The target is a MOSC domain-containing protein.

Target sequence: MKIQIKHIYISPGHNYYGRYGKGSLDHEIQEKEKIEVVAGKGVVGDRFFDYKEDYKGQITFFDWAVYEQVKEKVVKGELDPSAFRRNVMVSGVDLNELIGKRFEIDGVEFTGSGECSPCFWMDEACAEGTEEFLKGRGGLRARILTDGELFAGEYELRVLGDNE

Starting binder: NEDEEQREYLQDLFLRLDKMFANLIDQLEDMAGSADAAEKLQQIIQAHEQFKREMRKLGRRLKGKYLARFRKWLALFDRSMQRRFAAAQQ

Co-folded model of the target and the binder:
Amino acid sequence: MKIQIKHIYISPGHNYYGRYGKGSLDHEIQEKEKIEVVAGKGVVGDRFFDYKEDYKGQITFFDWAVYEQVKEKVVKGELDPSAFRRNVMVSGVDLNELIGKRFEIDGVEFTGSGECSPCFWMDEACAEGTEEFLKGRGGLRARILTDGELFAGEYELRVLGDNE
Amino acid sequence: NEDEEQREYLQDLFLRLDKMFANLIDQLEDMAGSADAAEKLQQIIQAHEQFKREMRKLGRRLKGKYLARFRKWLALFDRSMQRRFAAAQQ
């Protein structure tokens, strides 16, 4: 199926070995032209990279259409798509249909682990009522099966089968 | 400087809240199919309460606008978890 990756983001975090620079006053969300992914570990530089064995949320996807709905119906104003702290903003796929599936984007393989639960900070980041609005549409958590890189752009997403 | 240190400390506390939230959500999901779900839920609730106490102690180092923002985050964290505990008890 045809998809479009609208934006890619990293949400960095501290760890003892990964702490960088005093300019890290900005552990804020970073938009990237590309992200590097490592099988079994996650997105390089992201706060959940190598977080724990078999982590369900090695990478996260969010539906662009849902972002537009939050902006229009909840915020009713300006909203940066990075506010959700998801890695990949994507259109053209029903992300919940990928739960329990093995799929491929641009040569990188994933399994859909489950829905991203809306996070407690959503109402501050967006507006009051955002967390409740996102129930059932908070995005997709996935595991990474192959090393690779992802860029913004247009791709063919291929469902490879069920993750059994 | 002190403002930079406060901001960095606040971001560290946010990361702790974010990771604990993810961890508690995973525990709630894992218990749902378990024969001892009710006992596990009480353990999760107790872990949540203990974590809140720890975060309040850690937050005492914050000042001004950083303390205010942390208190808002902790309140949102608690509100969200309480809603999920209530749903799980049904």
């Amino acid at each position: 199926m045809k998809i479009q990756i609208k934006h890619i983001y990293i949400s960095p975090g501290h760890n003892y070995y990964g702490r960088y620079g005093k300019g890290s006053l900005d552990h804020e969300i970073q938009e990237k032209e590309k992200i590097e992914v490592v099988a079994g570990k996650g997105v390089v530089g992201d706060r959940f990279f190598d977080y724990k064995e078999d982590y369900k949320g090695q990478i996260t996807f969010f539906d662009w259409a849902v972002y537009e709905q939050v902006k229009e119906k909840v915020v009713k104003g300006e909203l940066d798509p990075s506010a959700f702290r998801r890695n990949v903003m994507v259109s053209g796929v029903d992300l919940n249909e990928l739960i329990g599936k093995r799929f491929e984007i641009d040569g990188v393989e994933f399994t859909g682990s489950g829905e991203c639960s809306p996070c407690f900070w959503m109402d501050e980041a967006c507006a009051e009522g955002t967390e409740e609005f996102l129930k059932g549409r908070g995005g997709l958590r996935a595991r990474i099966l192959t090393d690779g890189e992802l860029f913004a752009g247009e791709y063919e997403l291929r469902v490879l089968g069920d993750n059994e | 400087n002190e403002d930079e240190e406060q901001r960095e400390y606040l971001q560290d506390l946010f990361l702790r809240l974010d990771k604990m939230f993810a961890n508690l959500i995973d525990q709630l999901e894992d218990m749902a199919g378990s024969a001892d779900a009710a006992e596990k839920l009480q353990q999760i609730i107790q872990a949540h309460e203990q974590f809140k106490r720890e975060m309040r102690k850690l937050g005492r180092r914050l000042k001004g606008k950083y303390l205010a923002r942390f208190r808002k985050w902790l309140a949102l964290f608690d509100r969200s978890m309480q809603r999920r505990f209530a749903a799980a008890q049904q």

All structures and binding changes here are computed from a model's assessment of each variant, and none is measured.

## Design 1

Combining K19R, F21Q and W73M gives a poorer predicted binder than the start. On binder helix 1, Arg19 keeps lysine's contacts, and Gln21 adds a hydrogen bond to the backbone of target Phe120. On helix 3, Met73 rests against target Trp121 but loses tryptophan's hydrogen bond to target Glu124. Binder Arg79 also loses two salt bridges. No single mutation can be blamed, and the start remains the running best.

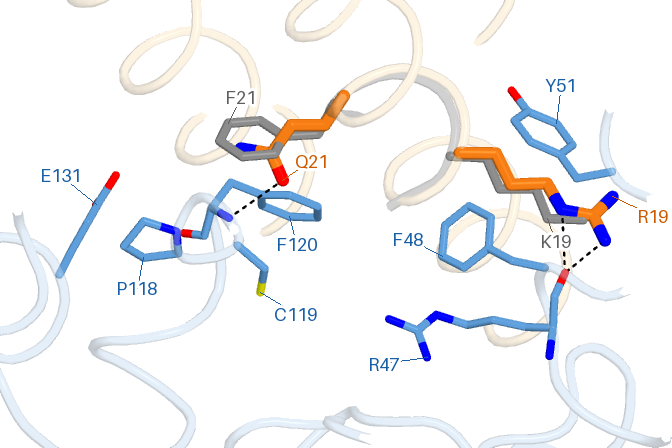
K19R and F21Q near target Arg47, Phe48, Tyr51 and Phe120, with old side chains gray, new ones orange and target residues blue. Dashes in these pictures mark polar contacts in a single prediction; the discussion ignores those that don't recur across predictions.

## Design 2

L15A alone is expected to hurt. Leu15, on helix 1, lies against target Gly13, His14 and Arg47, while alanine reaches only His14. The binder shifts, and its Asp18 and Lys19 lose hydrogen bonds. Leucine's bulk probably helps seat the helix, and it stays.

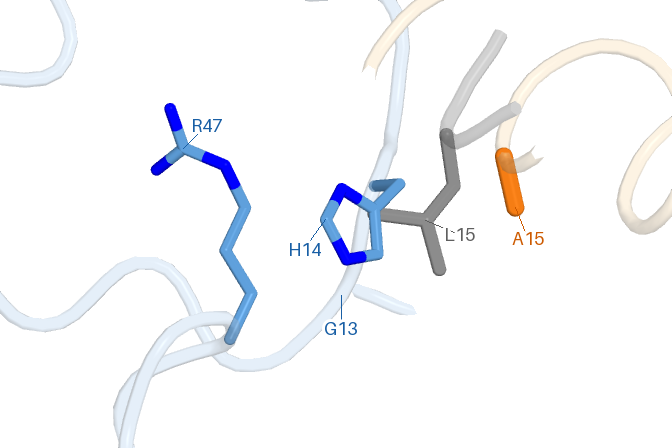
L15A beside target Gly13, His14 and Arg47.

## Design 3

The set E4K, D26N and R84E scores below the start and is dropped. Position 4 has little contact either way. Neutral Asn26 loses the salt bridge to target Arg141. On helix 3, Glu84 gives up arginine's bridge to target Glu131 and its hydrogen bond to the target's Pro118 backbone. Losing these charge pairs may explain the result.

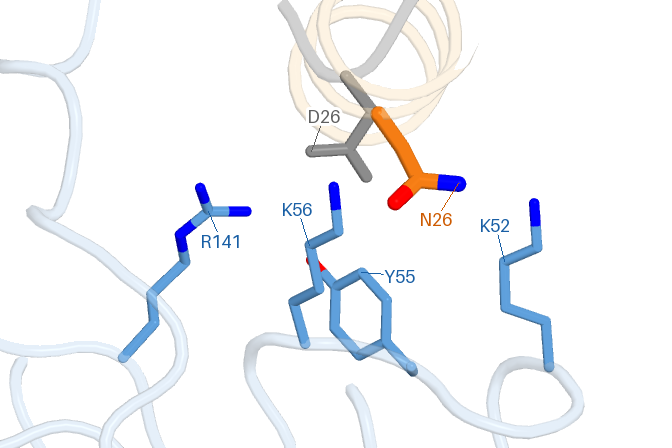
D26N with target Lys52, Lys56 and Arg141.

## Design 4

Together, F21Q, N23D and I25D on helix 1 are predicted to boost binding. Gln21 lies against target Phe120 and hydrogen-bonds to its backbone. Where Asn23 only grazed target Lys52, negatively charged Asp23 forms a salt bridge with it and a hydrogen bond to target Tyr51. Position 25 remains peripheral. The new polar contacts plausibly help, and all three mutations enter the running best.

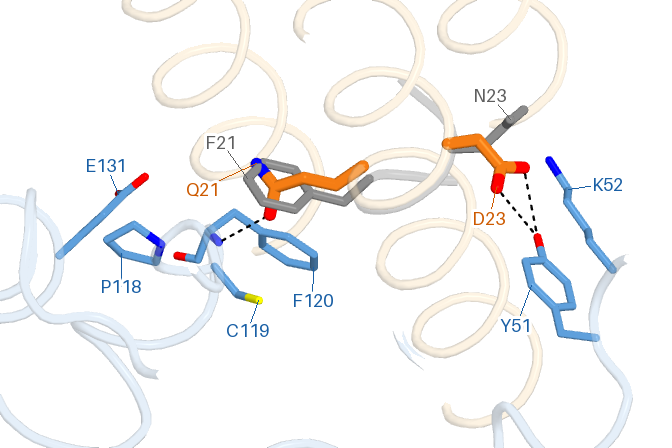
F21Q and N23D near target Tyr51, Lys52 and Phe120.

## Design 5

Adding R7Q, E8Q, D18E and K72L yields a better predicted binder. Asp18 paired with target Arg47 and hydrogen-bonded to target Trp121. Glutamate, one carbon longer, loses that hydrogen bond but bridges both Arg47 and Arg85 of the target. On helix 3, Leu72 settles against target Glu124, which lysine only brushed. The two glutamines make little contact. All four are carried forward, though their individual effects are unknown.

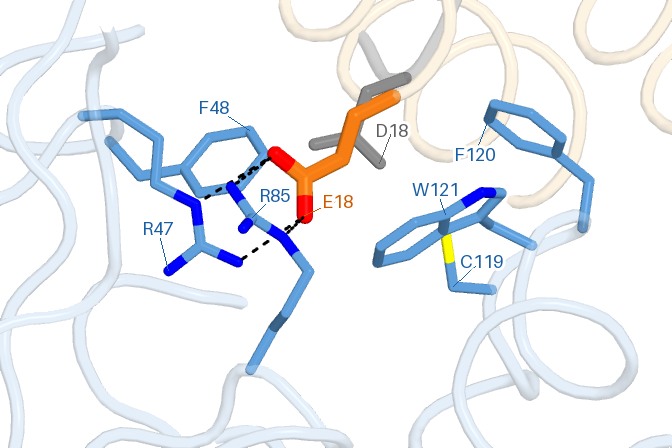
D18E with target Arg47, Arg85 and Trp121.

## Design 6

L15S, E18D, E29Q and R79L bring a large predicted loss against the running best. Small, polar Ser15 loses leucine's contact with target Gly13, and Asp18 bridges target Arg47 but not Arg85. Gln29 trades a salt bridge with target Lys56 for a hydrogen bond, while Leu79 abandons bridges to target Asp123 and Glu128. As with Ala15, the binder shifts, again suggesting a role for leucine's bulk.

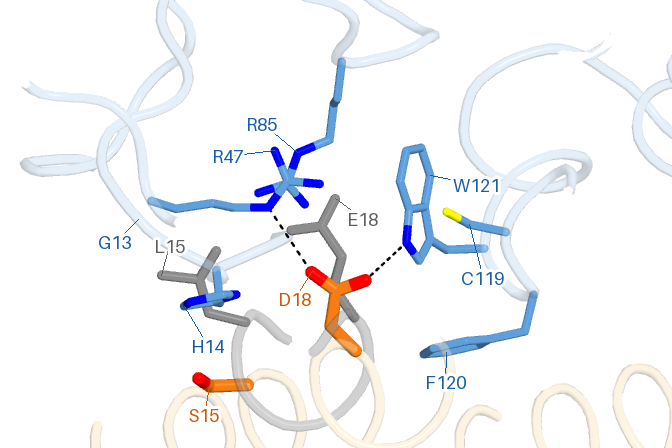
E18D and L15S near target Gly13, His14, Arg47 and Arg85.

## Design 7

With E18D, D23S, D25I and W73M, the design scores below the running best. Asp18 reaches both target arginines this time, but Ser23 loses its hold on target Tyr51 and Lys52. Ile25 replaces a hydrogen bond to target Ser117 with simple packing, and Met73 moves from target Phe120 to Trp121. Losing Asp23 is a plausible cost, but the effects cannot be separated.

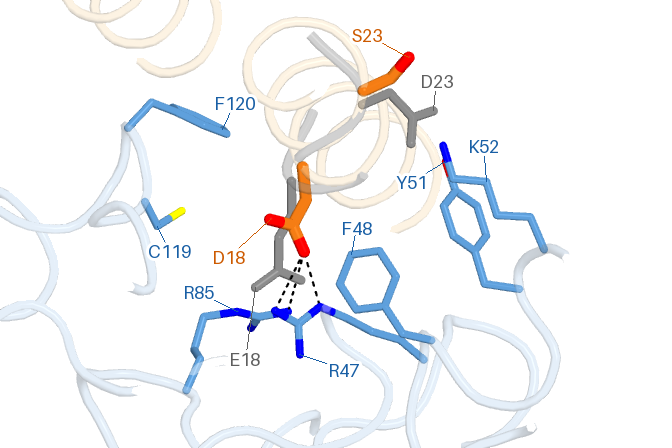
E18D and D23S with target Arg47, Tyr51, Lys52 and Arg85.

## Design 8

E18Y, D25Q, D26W and R83Y are predicted to diminish binding sharply. Tyr18 touches target Arg47, Phe48, Cys119 and Trp121, but cannot form glutamate's salt bridges. Gln25 loses the hydrogen bond to target Ser117, Trp26 the bridge to target Arg141, and Tyr83 the bridge to target Glu131. Aromatic bulk seems a poor substitute for these charges.

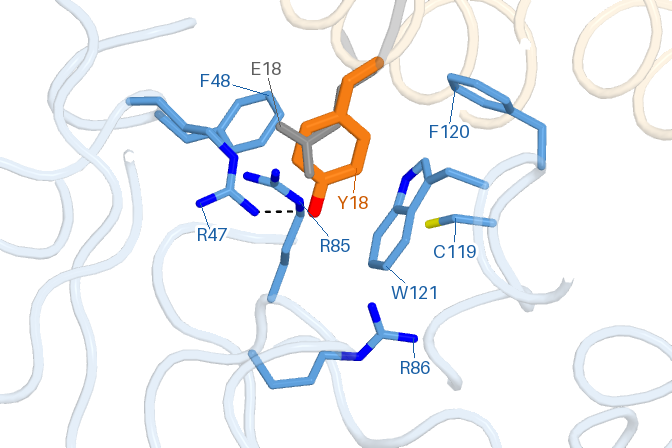
E18Y among target Arg47, Phe48, Arg85 and Trp121.

## Design 9

The combination of Q11L, K19R and D26P is a much poorer predicted binder. Leu11 gains contact with target Tyr17 and Glu28. Arg19 keeps the hydrogen bond to the target's Arg47 backbone but loses lysine's packing against target Arg47 and Phe48. Pro26 drops the bridge to target Arg141 and, lacking a backbone NH, may disturb helix 1.

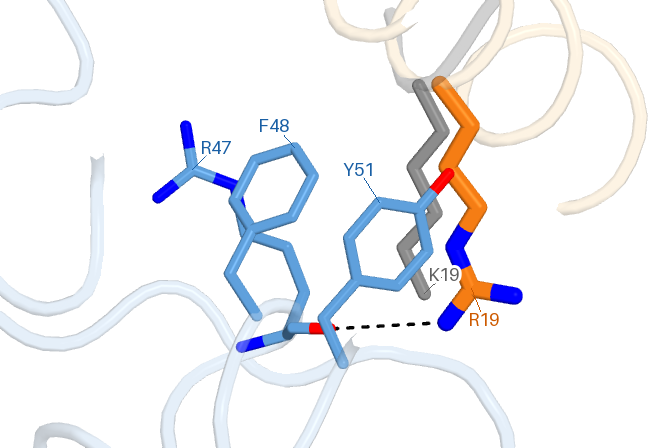
K19R beside target Arg47, Phe48 and Tyr51.

## Design 10

Q7E, D12E, D23K and E29K together score far below the running best. Glu7 touches target Ser24, and Glu12 loses aspartate's hydrogen bond to target His27. The charge reversals probably matter more. Lys23 loses target Tyr51 and Lys52, while Lys29 gives up the bridge to target Lys56 and sits near the like charge of target Arg141.

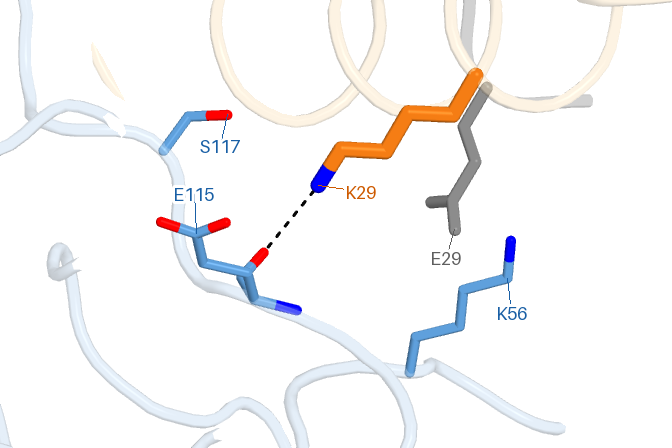
E29K near target Lys56, Glu115 and Ser117.

## Design 11

F14L, E18D and D23N are expected to hurt considerably. Phe14, on helix 1, nestles against target Arg85, Phe120 and Trp121, whereas the smaller leucine finds no lasting contact. Asp18 keeps both salt bridges, but Asn23 only skims target Tyr51 and Lys52. The missing ring and the missing charge could each contribute.

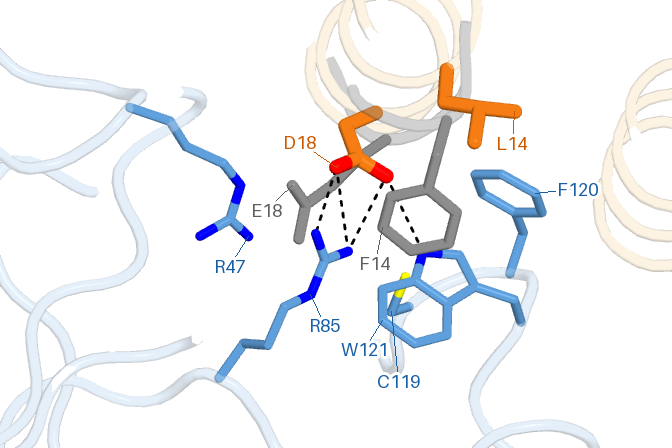
E18D and F14L with target Arg47, Arg85, Phe120 and Trp121.

## Design 12

A large predicted loss follows F14L, L15E and D23E. Leu14 again leaves the patch that phenylalanine covered. Glu15 exchanges leucine's packing for a hydrogen bond to the backbone of target His14. Glu23 keeps the bridge to target Lys52 but loses target Tyr51, suggesting that length matters there as well as charge.

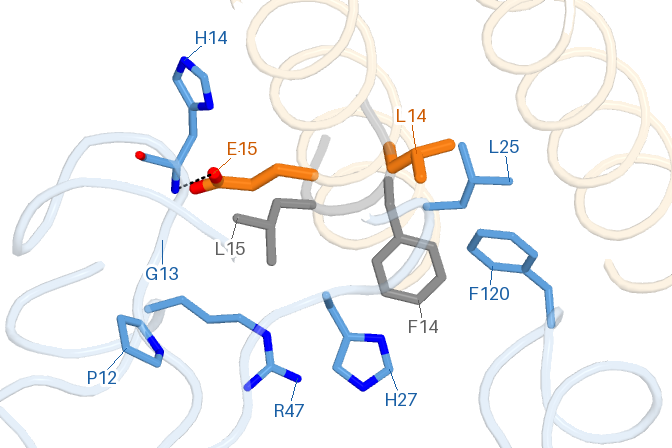
L15E and F14L near target Gly13, His14, Leu25 and Phe120.

## Design 13

On its own, E18Y is a far poorer predicted binder than the running best. Tyrosine hydrogen-bonds to target Arg47 and touches target Phe48, Arg85 and Cys119, yet both of glutamate's salt bridges are gone. This isolates a mutation from design 8 and suggests that extra packing cannot replace a negative charge between two arginines.

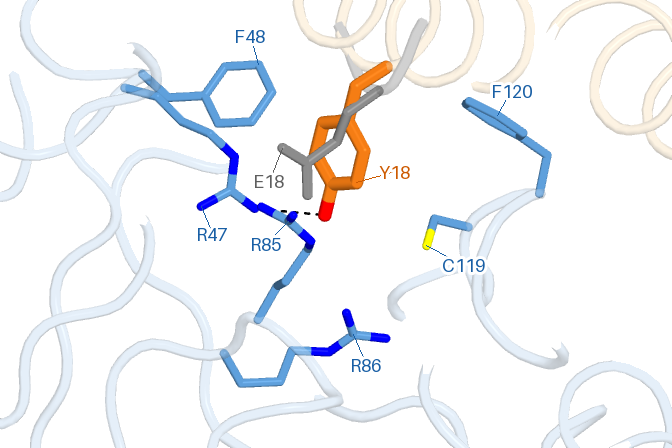
E18Y with target Arg47, Phe48, Arg85 and Cys119.

## Design 14

W73M alone is predicted to boost binding and joins the running best. Trp73 lay against target Phe120. Methionine contacts target Trp121 instead, and binder Arg69, Leu72 and Leu76 now gather on that ring too. The slimmer, flexible side chain may let helix 3 fit more closely. Design 7 made these contacts on the same background, so its predicted loss likely came from its other mutations.

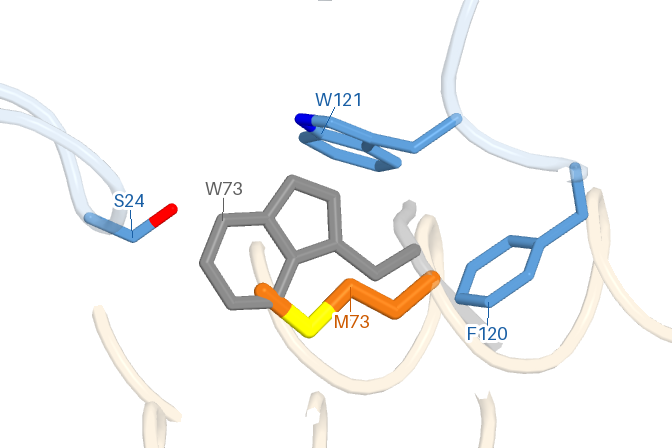
W73M beside target Phe120 and Trp121.

## Design 15

L15F, E18R and D30N score far below the new running best. Phe15 keeps target Arg47 but loses Gly13. Arg18 finds a salt bridge with target Glu28, but loses both arginine bridges and places a positive charge beside target Arg85, where repulsion is likely. Asn30 reduces a bridge with target Lys56 to a hydrogen bond.

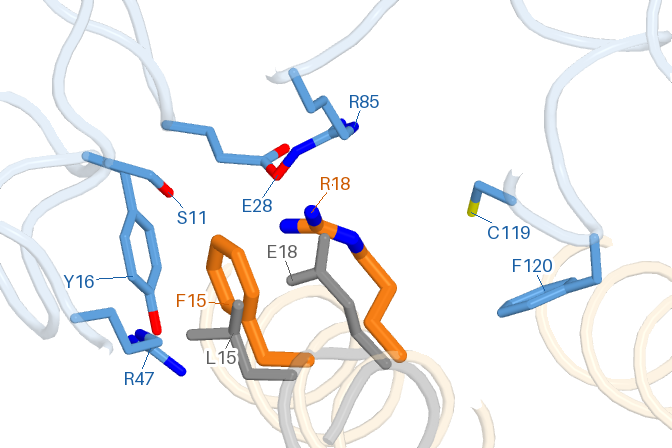
E18R and L15F near target Glu28, Arg47 and Arg85.

## Design 16

D30A, R71E, L76A and R84K leave predicted binding about unchanged and are not kept. Ala30 loses target Lys56, and Lys84 loses target Pro118 and Glu131. Ala76 still touches target Trp121 but not Glu124, while position 71 stays out of contact. The contacts do not explain why these losses cost so little.

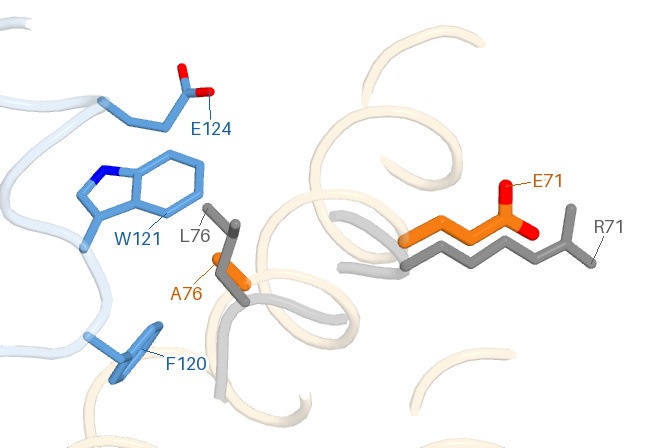
L76A and R71E with target Phe120, Trp121 and Glu124.

## The final design

The best overall is design 14, a far better predicted binder than the start, with a confidently modelled interface. It carries R7Q, E8Q, D18E, F21Q, N23D, I25D, K72L and W73M.

Final binder: NEDEEQQQYLQDLFLRLEKMQADLDDQLEDMAGSADAAEKLQQIIQAHEQFKREMRKLGRRLKGKYLARFRLMLALFDRSMQRRFAAAQQ

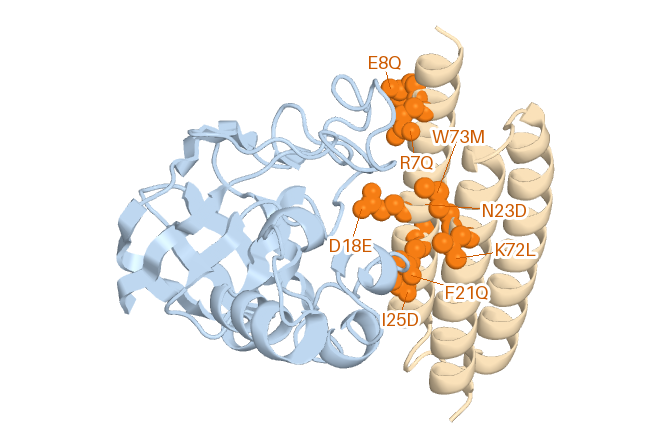
The final complex, with the target pale blue, the binder pale orange and side chains changed from the start as orange spheres.

## What this target wants

The predictions favor nonpolar contact around target Phe120 and Trp121. Binder Phe14 touches both, Leu17, Gln21 and Phe77 meet Phe120, and Leu72, Met73 and Leu76 cover Trp121. Nearby, binder Leu15 appears to seat helix 1 against target Gly13 and Arg47, while Lys19 lies along target Arg47, Phe48 and Tyr51.

They also favor complementary charges. Helix 1 offers Glu18 to target Arg47 and Arg85, Asp23 to Tyr51 and Lys52, Asp26 to Arg141, and Glu29 to Lys56. Helix 3 offers arginines at 69, 79, 83 and 84 to target Glu124, Asp123, Glu128 and Glu131.

Single mutations give the firmest predicted preferences: leucine over alanine at binder position 15, glutamate over tyrosine at 18, and methionine over tryptophan at 73. Grouped mutations argue more tentatively against shrinking Phe14, replacing Asp23 or Asp26, and putting positive charge at 18 or 29. Positions 30, 71, 76 and 84 appear more tolerant, at least when changed together.